The surface this antibody Fv covers is built mostly from loops, along with the edges of neighboring strands and the end of a helix. It offers acidic side chains, a histidine and a stretch of exposed backbone. The target is an MmcQ/YjbR family DNA-binding protein from Pandoraea.

Target sequence: MPSTISNSLLWIFEPLENDETFIPRKMFGADVAYVHGEQCLAVIDRDAPWDGLLVCTSREHHASLMGEMPVLRPHPVLGKWLYLPQSEAEFESVARHLTARVLAGDPRIGVEPKPRKPRKPRQPGK

Starting design: VH: EVQLVESGGGLVQPGGSLRLSCAASGFTISSYWMHWVRKAPGKGLEWVARINAAGGFTRYADSVKGRFTISADTSKNTAYLQMNSLRAEDTAVYYCSRPSKETGHALAYWGQGTLVTVSS VL: DIQMTQSPSSLSASVGDRVTITCRASQDIRKVLAWYQEKPGKAPKLLIYSASTLASGVPSRFSGSRSGTDFTLTISSLQPEDFATYYCQQYFSYTYTFGQGTKVEIK

Predicted starting complex, target first:
Amino acid sequence: MPSTISNSLLWIFEPLENDETFIPRKMFGADVAYVHGEQCLAVIDRDAPWDGLLVCTSREHHASLMGEMPVLRPHPVLGKWLYLPQSEAEFESVARHLTARVLAGDPRIGVEPKPRKPRKPRQPGK
Amino acid sequence: EVQLVESGGGLVQPGGSLRLSCAASGFTISSYWMHWVRKAPGKGLEWVARINAAGGFTRYADSVKGRFTISADTSKNTAYLQMNSLRAEDTAVYYCSRPSKETGHALAYWGQGTLVTVSS
Amino acid sequence: DIQMTQSPSSLSASVGDRVTITCRASQDIRKVLAWYQEKPGKAPKLLIYSASTLASGVPSRFSGSRSGTDFTLTISSLQPEDFATYYCQQYFSYTYTFGQGTKVEIK
């Protein structure tokens, strides 16, 4: 399967790459950062409203996160998550602040995915 | 030299309270997650709680959630574990621990521990 | 919570023996697993992190490996100072969990 287009926003995850619990995954045209098993951030480089950074959170945290970072807004399609459009003048500085918050363990950022069953080791030969 | 020194352990009745201290030297606690891990008599190690001392962000084991509070005073370079509503099963040696830059989140440094006994 | 099932609970071995201790995670934790050594009256000591990376100052006779959710600590040639209890521990989740421990007794 050809995968010739890279997400231009993957640089946002670079500070997370030194955390061994960090797992990047592709989901529905986005790159999603997992830290300590929680979905924390997603980056998408397509057309609005899929052009920037999504903060994986819940509605109870919206007021405090938007109060701290006023450029954040609920995503118009994924309304439980917050959205930082790539077009914002503060995009880079807020994106770096968000990765720092993830690394600091800010409980407002991160959602538990559905449980994953452990995989058995592959058996040798047949 | 990195050192972690726990204190505040002792004998306490069920339902009582106790505050443990972890005095740190050789590093600044605001740079690391600080952890409490305990070992009950005849049992294995059990992780209790962690704090990012800079931001005050905390996580707890289910067995202590709602009863224990981890905190930090960066001006004294000390982490604390406030233990309320103590039960006999909380009897253990309590260790303070932290990771290193090299080990990421694995617990590289440990104190000698402080004994908490919960008994009538 | 992620459960860590450690085996065996205890074993006896002679100096020079190859010793193997296993640990199984209840879910995928990638390689985010540590091994600790605990001796009576002393705090635990980190031996292995990231499933297979030897901690600083740990003798090369200790090694770790991973196959899926199964993890192994190996002591290639047991020494008298290796008499201890060994624990695996996942740190993949924010809420860490240990295996129940394996006591290694020297005959």

All structures and binding changes here come from computational prediction, with nothing measured at the bench. Binder residues are marked HC (heavy chain) or LC (light chain), and unmarked residues belong to the target. Numbering runs sequentially along each chain.

At the start, HC W33, HC N52, HC F57 and HC R59 gather around A104 to P107, where the target's helix turns into a loop. HC H105 reaches D19 and H36. The light chain loops cover E20, T21, I23 and H36 to E38. Each new design is made from, and compared with, the best so far, called the working design.

The first design, LC R30L/Y91D, is computed to be neutral. Leucine at LC 30, in CDR-L1, rests against I23 as arginine did. In CDR-L3, LC 91 trades a hydrogen bond to E20 for a negative charge beside that glutamate. The pose shifts, which may absorb the expected repulsion. The starting sequence remains the working design.

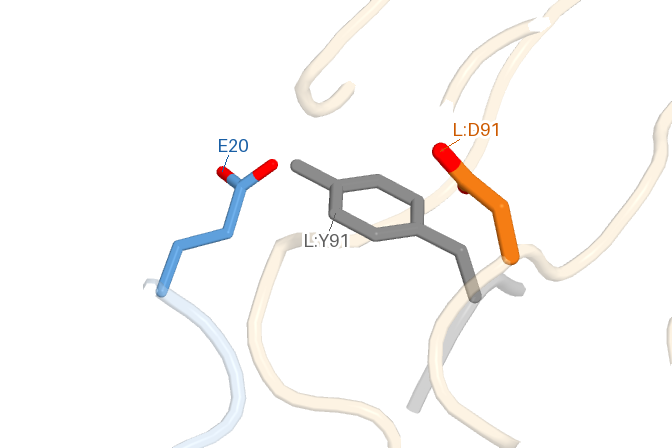
LC Y91D beside E20, with the old side chain in gray, the new one in orange and the target in blue. Each close-up shows one of several predicted models, with close polar atoms joined by dashes; some don't hold up in repeat predictions, and the text doesn't count them.

HC F57L with LC Y91R is computed to be strongly unfavorable. In the working design, the HC F57 ring of CDR-H2 lies across A104 to P107, and leucine may cover that backbone less well. Arginine might seem a natural partner for E20, but no reliable pose emerges to show what either mutation does.

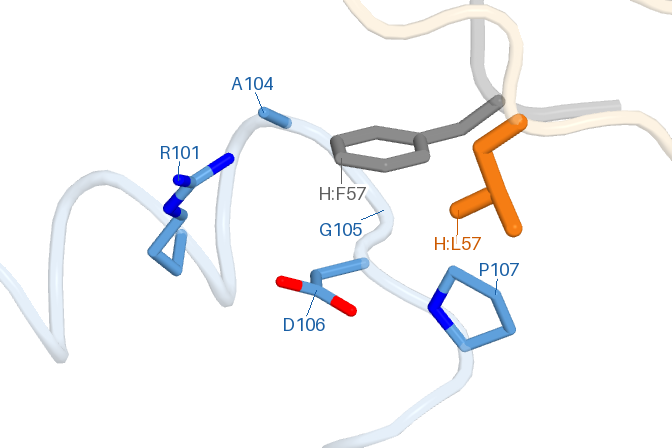
HC F57L overlaid on the earlier pose, with R101 and A104 to P107.

For HC R59E with LC F92E, the computed result is also very unfavorable. HC R59 normally donates a hydrogen bond to the G105 backbone, while LC F92 contacts I23 and G37. The new complex cannot be placed with confidence. Plausibly, two added carboxylates suit this already acidic surface poorly.

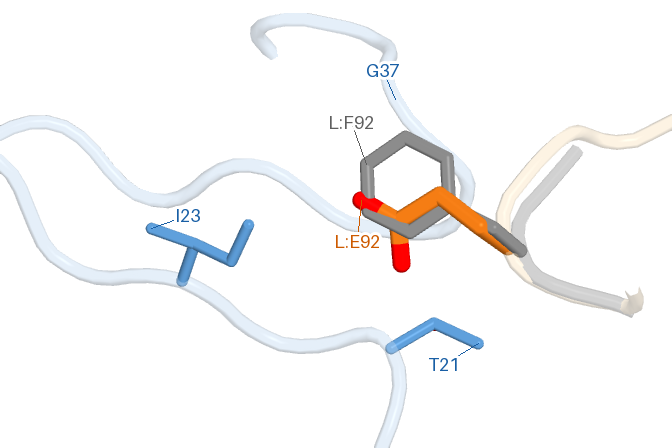
LC F92E overlaid on the earlier pose, near T21, I23 and G37.

Pairing HC G104E with LC Y91F is computed to be markedly unfavorable. The CDR-H3 glycine has no lasting target contact, and phenylalanine lacks the tyrosine hydroxyl that can bond to E20. The resulting pose is uncertain. Since the first design tolerates losing that bond, the glutamate's charge or its effect on loop shape may matter more.

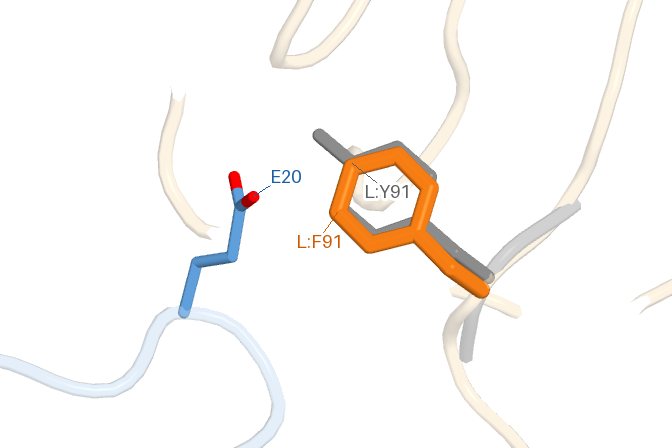
LC Y91F overlaid on the earlier pose, next to E20.

LC Y91I/Y94M is computed to be unfavorable. It removes two CDR-L3 rings, one against E20 and the other against H36, E38 and G105. Aliphatic side chains may replace these broad, partly polar surfaces poorly, although no dependable pose confirms it.

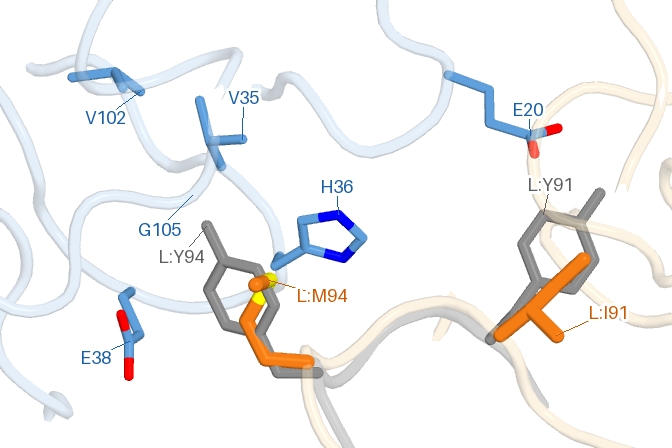
LC Y91I/Y94M, with target residues including E20, H36, E38 and G105.

HC W33F/F57W is computed to be favorable. The smaller ring at HC 33, in CDR-H1, moves its contact from G105 to A104. The larger ring at HC 57 keeps A104 to P107 and adds R101. Elsewhere, LC R30 gains a hydrogen bond to the F22 backbone and LC Y96 meets H36, while LC Y94 leaves G105. The pair may seat the helix end better, though neither mutation is isolated. This becomes the working design.

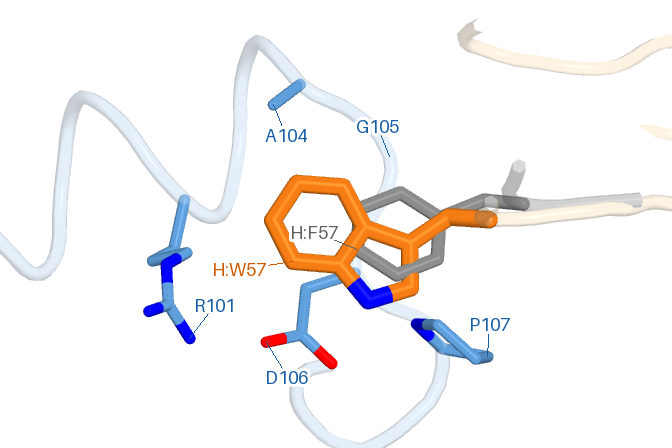
HC F57W against R101 and A104 to P107.

Next, HC N52D/W57F is computed to be favorable as well. In CDR-H2, HC 52 exchanges a hydrogen bond to the A104 backbone for simple packing on that residue. The restored phenylalanine keeps all of tryptophan's partners, including R101. HC R50 now bonds to the A104 backbone, and HC R59 to the backbone of G105 and D106. The aspartate may help position these arginines, or the smaller ring may give them room. The working design now carries HC W33F/N52D.

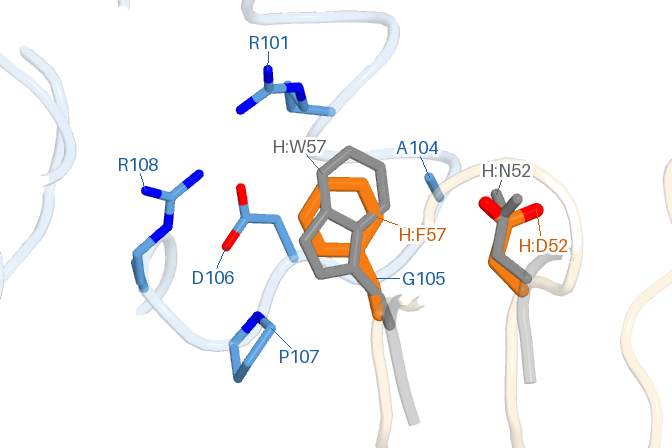
HC N52D/W57F, with R101 and A104 to R108.

LC Y91W/S93G is computed to be highly unfavorable. Beforehand, LC Y91 bonds to E20 and, through its own backbone, to H36, which LC S93 only grazes. No trustworthy pose is found afterward. A bulky indole and a flexible glycine could together unsettle CDR-L3.

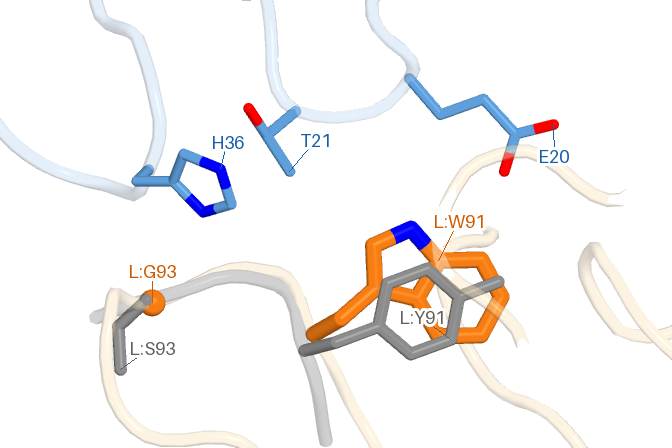
LC Y91W/S93G near E20, T21 and H36.

The computed effect of HC R59Q with LC V32T is unfavorable. Arginine at HC 59 forms a salt bridge with E38, bonds to the G105 and D106 backbone and leans on P107. Glutamine retains only the G105 bond. Threonine at LC 32 touches E20 as valine did, while HC R50, LC R30 and LC Y96 lose hydrogen bonds. The missing arginine is the likelier cause, though it is not tested alone.

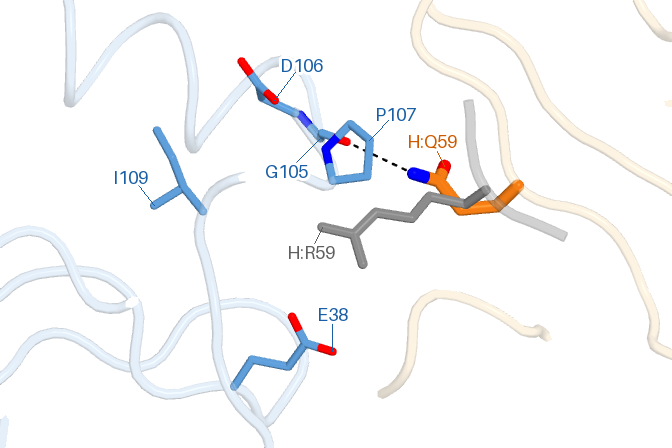
HC R59Q, with E38, G105 to P107 and I109.

HC H105F with LC Y94W is computed to be sharply unfavorable. The CDR-H3 histidine bonds to D19 and sits against H36, and phenylalanine offers a ring without that polar chemistry. Tryptophan may also crowd the place LC Y94 occupies by H36 and E38. Both ideas are tentative, because the pose is unresolved.

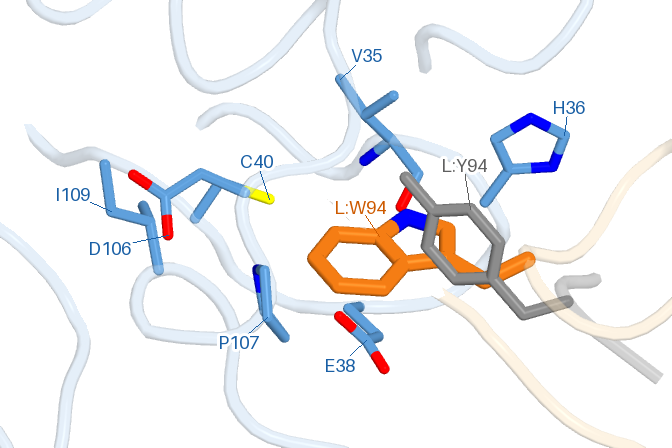
LC Y94W overlaid on the earlier pose, near residues including V35, H36 and E38.

With LC R30V/Y91H, computed binding is essentially unchanged. Valine gives up the F22 backbone bond and only brushes I23, whereas histidine preserves tyrosine's bonds to E20 and H36. As the pose shifts, HC H105 gains contact with E20 and HC R59 loses its D106 bond. Gains and losses may cancel, and neither mutation is carried forward.

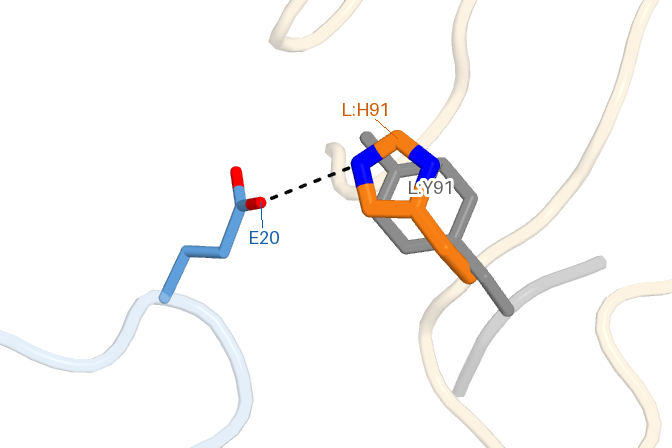
LC Y91H beside E20.

HC F57R/H105T is computed to be strongly unfavorable. It replaces the ring covering the helix end with a positive charge that could repel R101, and threonine is probably too short to reach D19. The prediction settles on no convincing arrangement, so the new contacts are unknown.

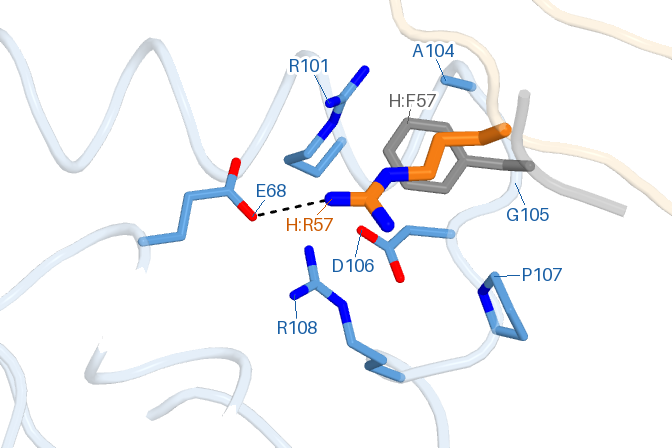
HC F57R, with E68, R101 and A104 to R108.

For HC F33M/H105Q, the computed change is very unfavorable. Methionine still rests on A104, but glutamine holds neither of histidine's partners, D19 and H36. LC Y96 also loses its bond to H36, while LC Y94 regains G105. The lost CDR-H3 contact seems the main cost, although methionine may contribute.

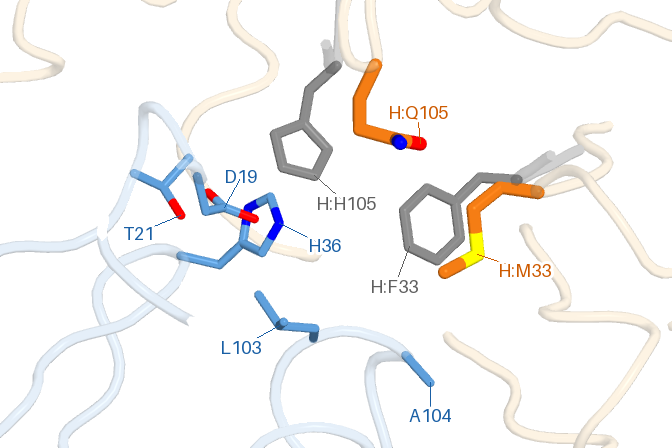
HC F33M/H105Q, with D19, T21, H36, L103 and A104.

HC F33W/K101E is computed to be unfavorable by a wide margin. Tryptophan moves the HC 33 contact from A104 back to G105, the pose shifts, and HC R50 and HC R59 lose their bonds to the target backbone. The larger ring may displace that network. HC 101 has no stable target contact in either form, but its charge reversal could act indirectly.

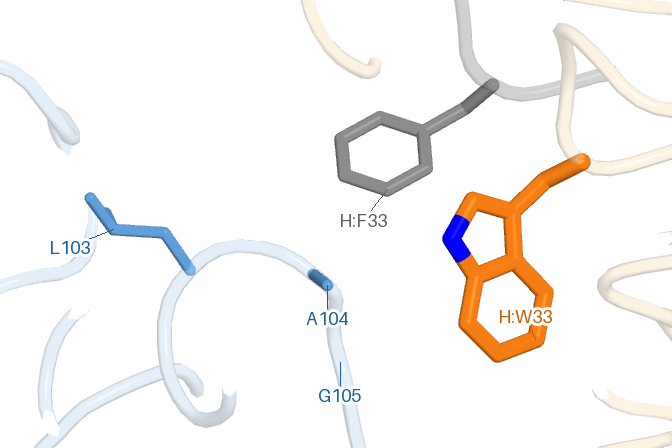
HC F33W beside L103, A104 and G105.

Combining HC H105F with LC Y94R is computed to be highly unfavorable. The histidine that bonds to D19 is again removed, along with the tyrosine lying against H36 and E38. Arginine could in principle pair with E38, but there is no reliable pose to support that.

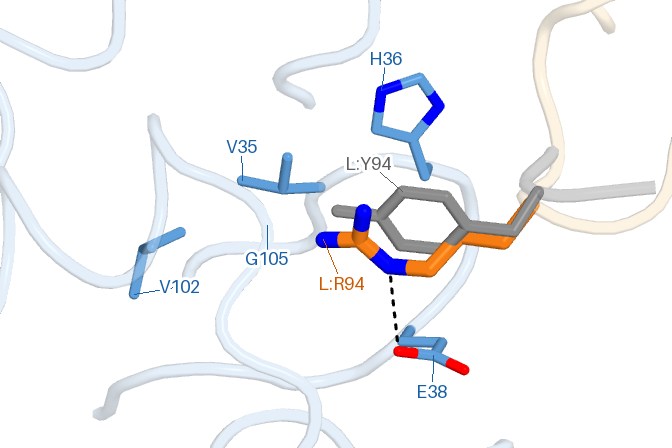
LC Y94R, with V35, H36, E38, V102 and G105.

The best design overall carries HC W33F/N52D, and its binding is computed to be far more favorable than that of the start.

Final design: VH: EVQLVESGGGLVQPGGSLRLSCAASGFTISSYFMHWVRKAPGKGLEWVARIDAAGGFTRYADSVKGRFTISADTSKNTAYLQMNSLRAEDTAVYYCSRPSKETGHALAYWGQGTLVTVSS VL: DIQMTQSPSSLSASVGDRVTITCRASQDIRKVLAWYQEKPGKAPKLLIYSASTLASGVPSRFSGSRSGTDFTLTISSLQPEDFATYYCQQYFSYTYTFGQGTKVEIK

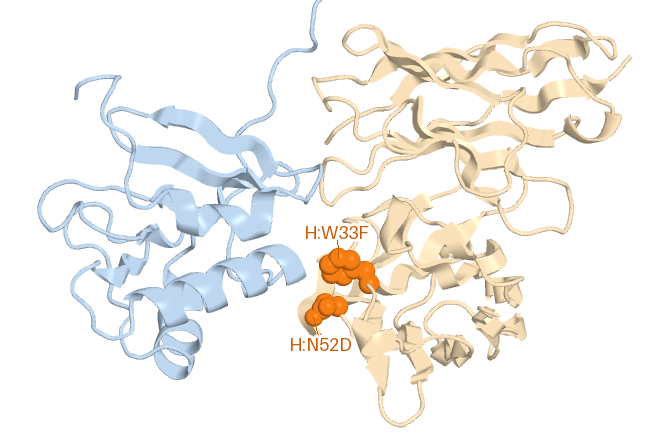
The final complex, with the target pale blue, the binder pale orange and the HC W33F/N52D side chains as orange spheres.

At the target's helix end, the predictions favor phenylalanine at HC 33 against A104, an aromatic ring at HC 57 across R101 and A104 to P107, and aspartate at HC 52. In that setting, arginines at HC 50 and HC 59 bond to exposed backbone, and the latter also pairs with E38. By D19 and H36, they favor histidine at HC 105: every design replacing it fares much worse, though each carries a second mutation.

On the light chain, the predictions favor keeping LC F92 and LC Y94 around the H36 loop, supported by hydrogen bonds from LC Y96 to H36 and LC S50 to E20. Tyrosine or histidine at LC 91 can bond to E20, although that bond appears dispensable, and LC 30 tolerates aliphatic replacements in the pairs tried. They argue against combinations that strip the ring from HC 57 or LC 94, remove the HC 59 arginine, or add glutamate to CDR-H3 or CDR-L3 near this acidic surface.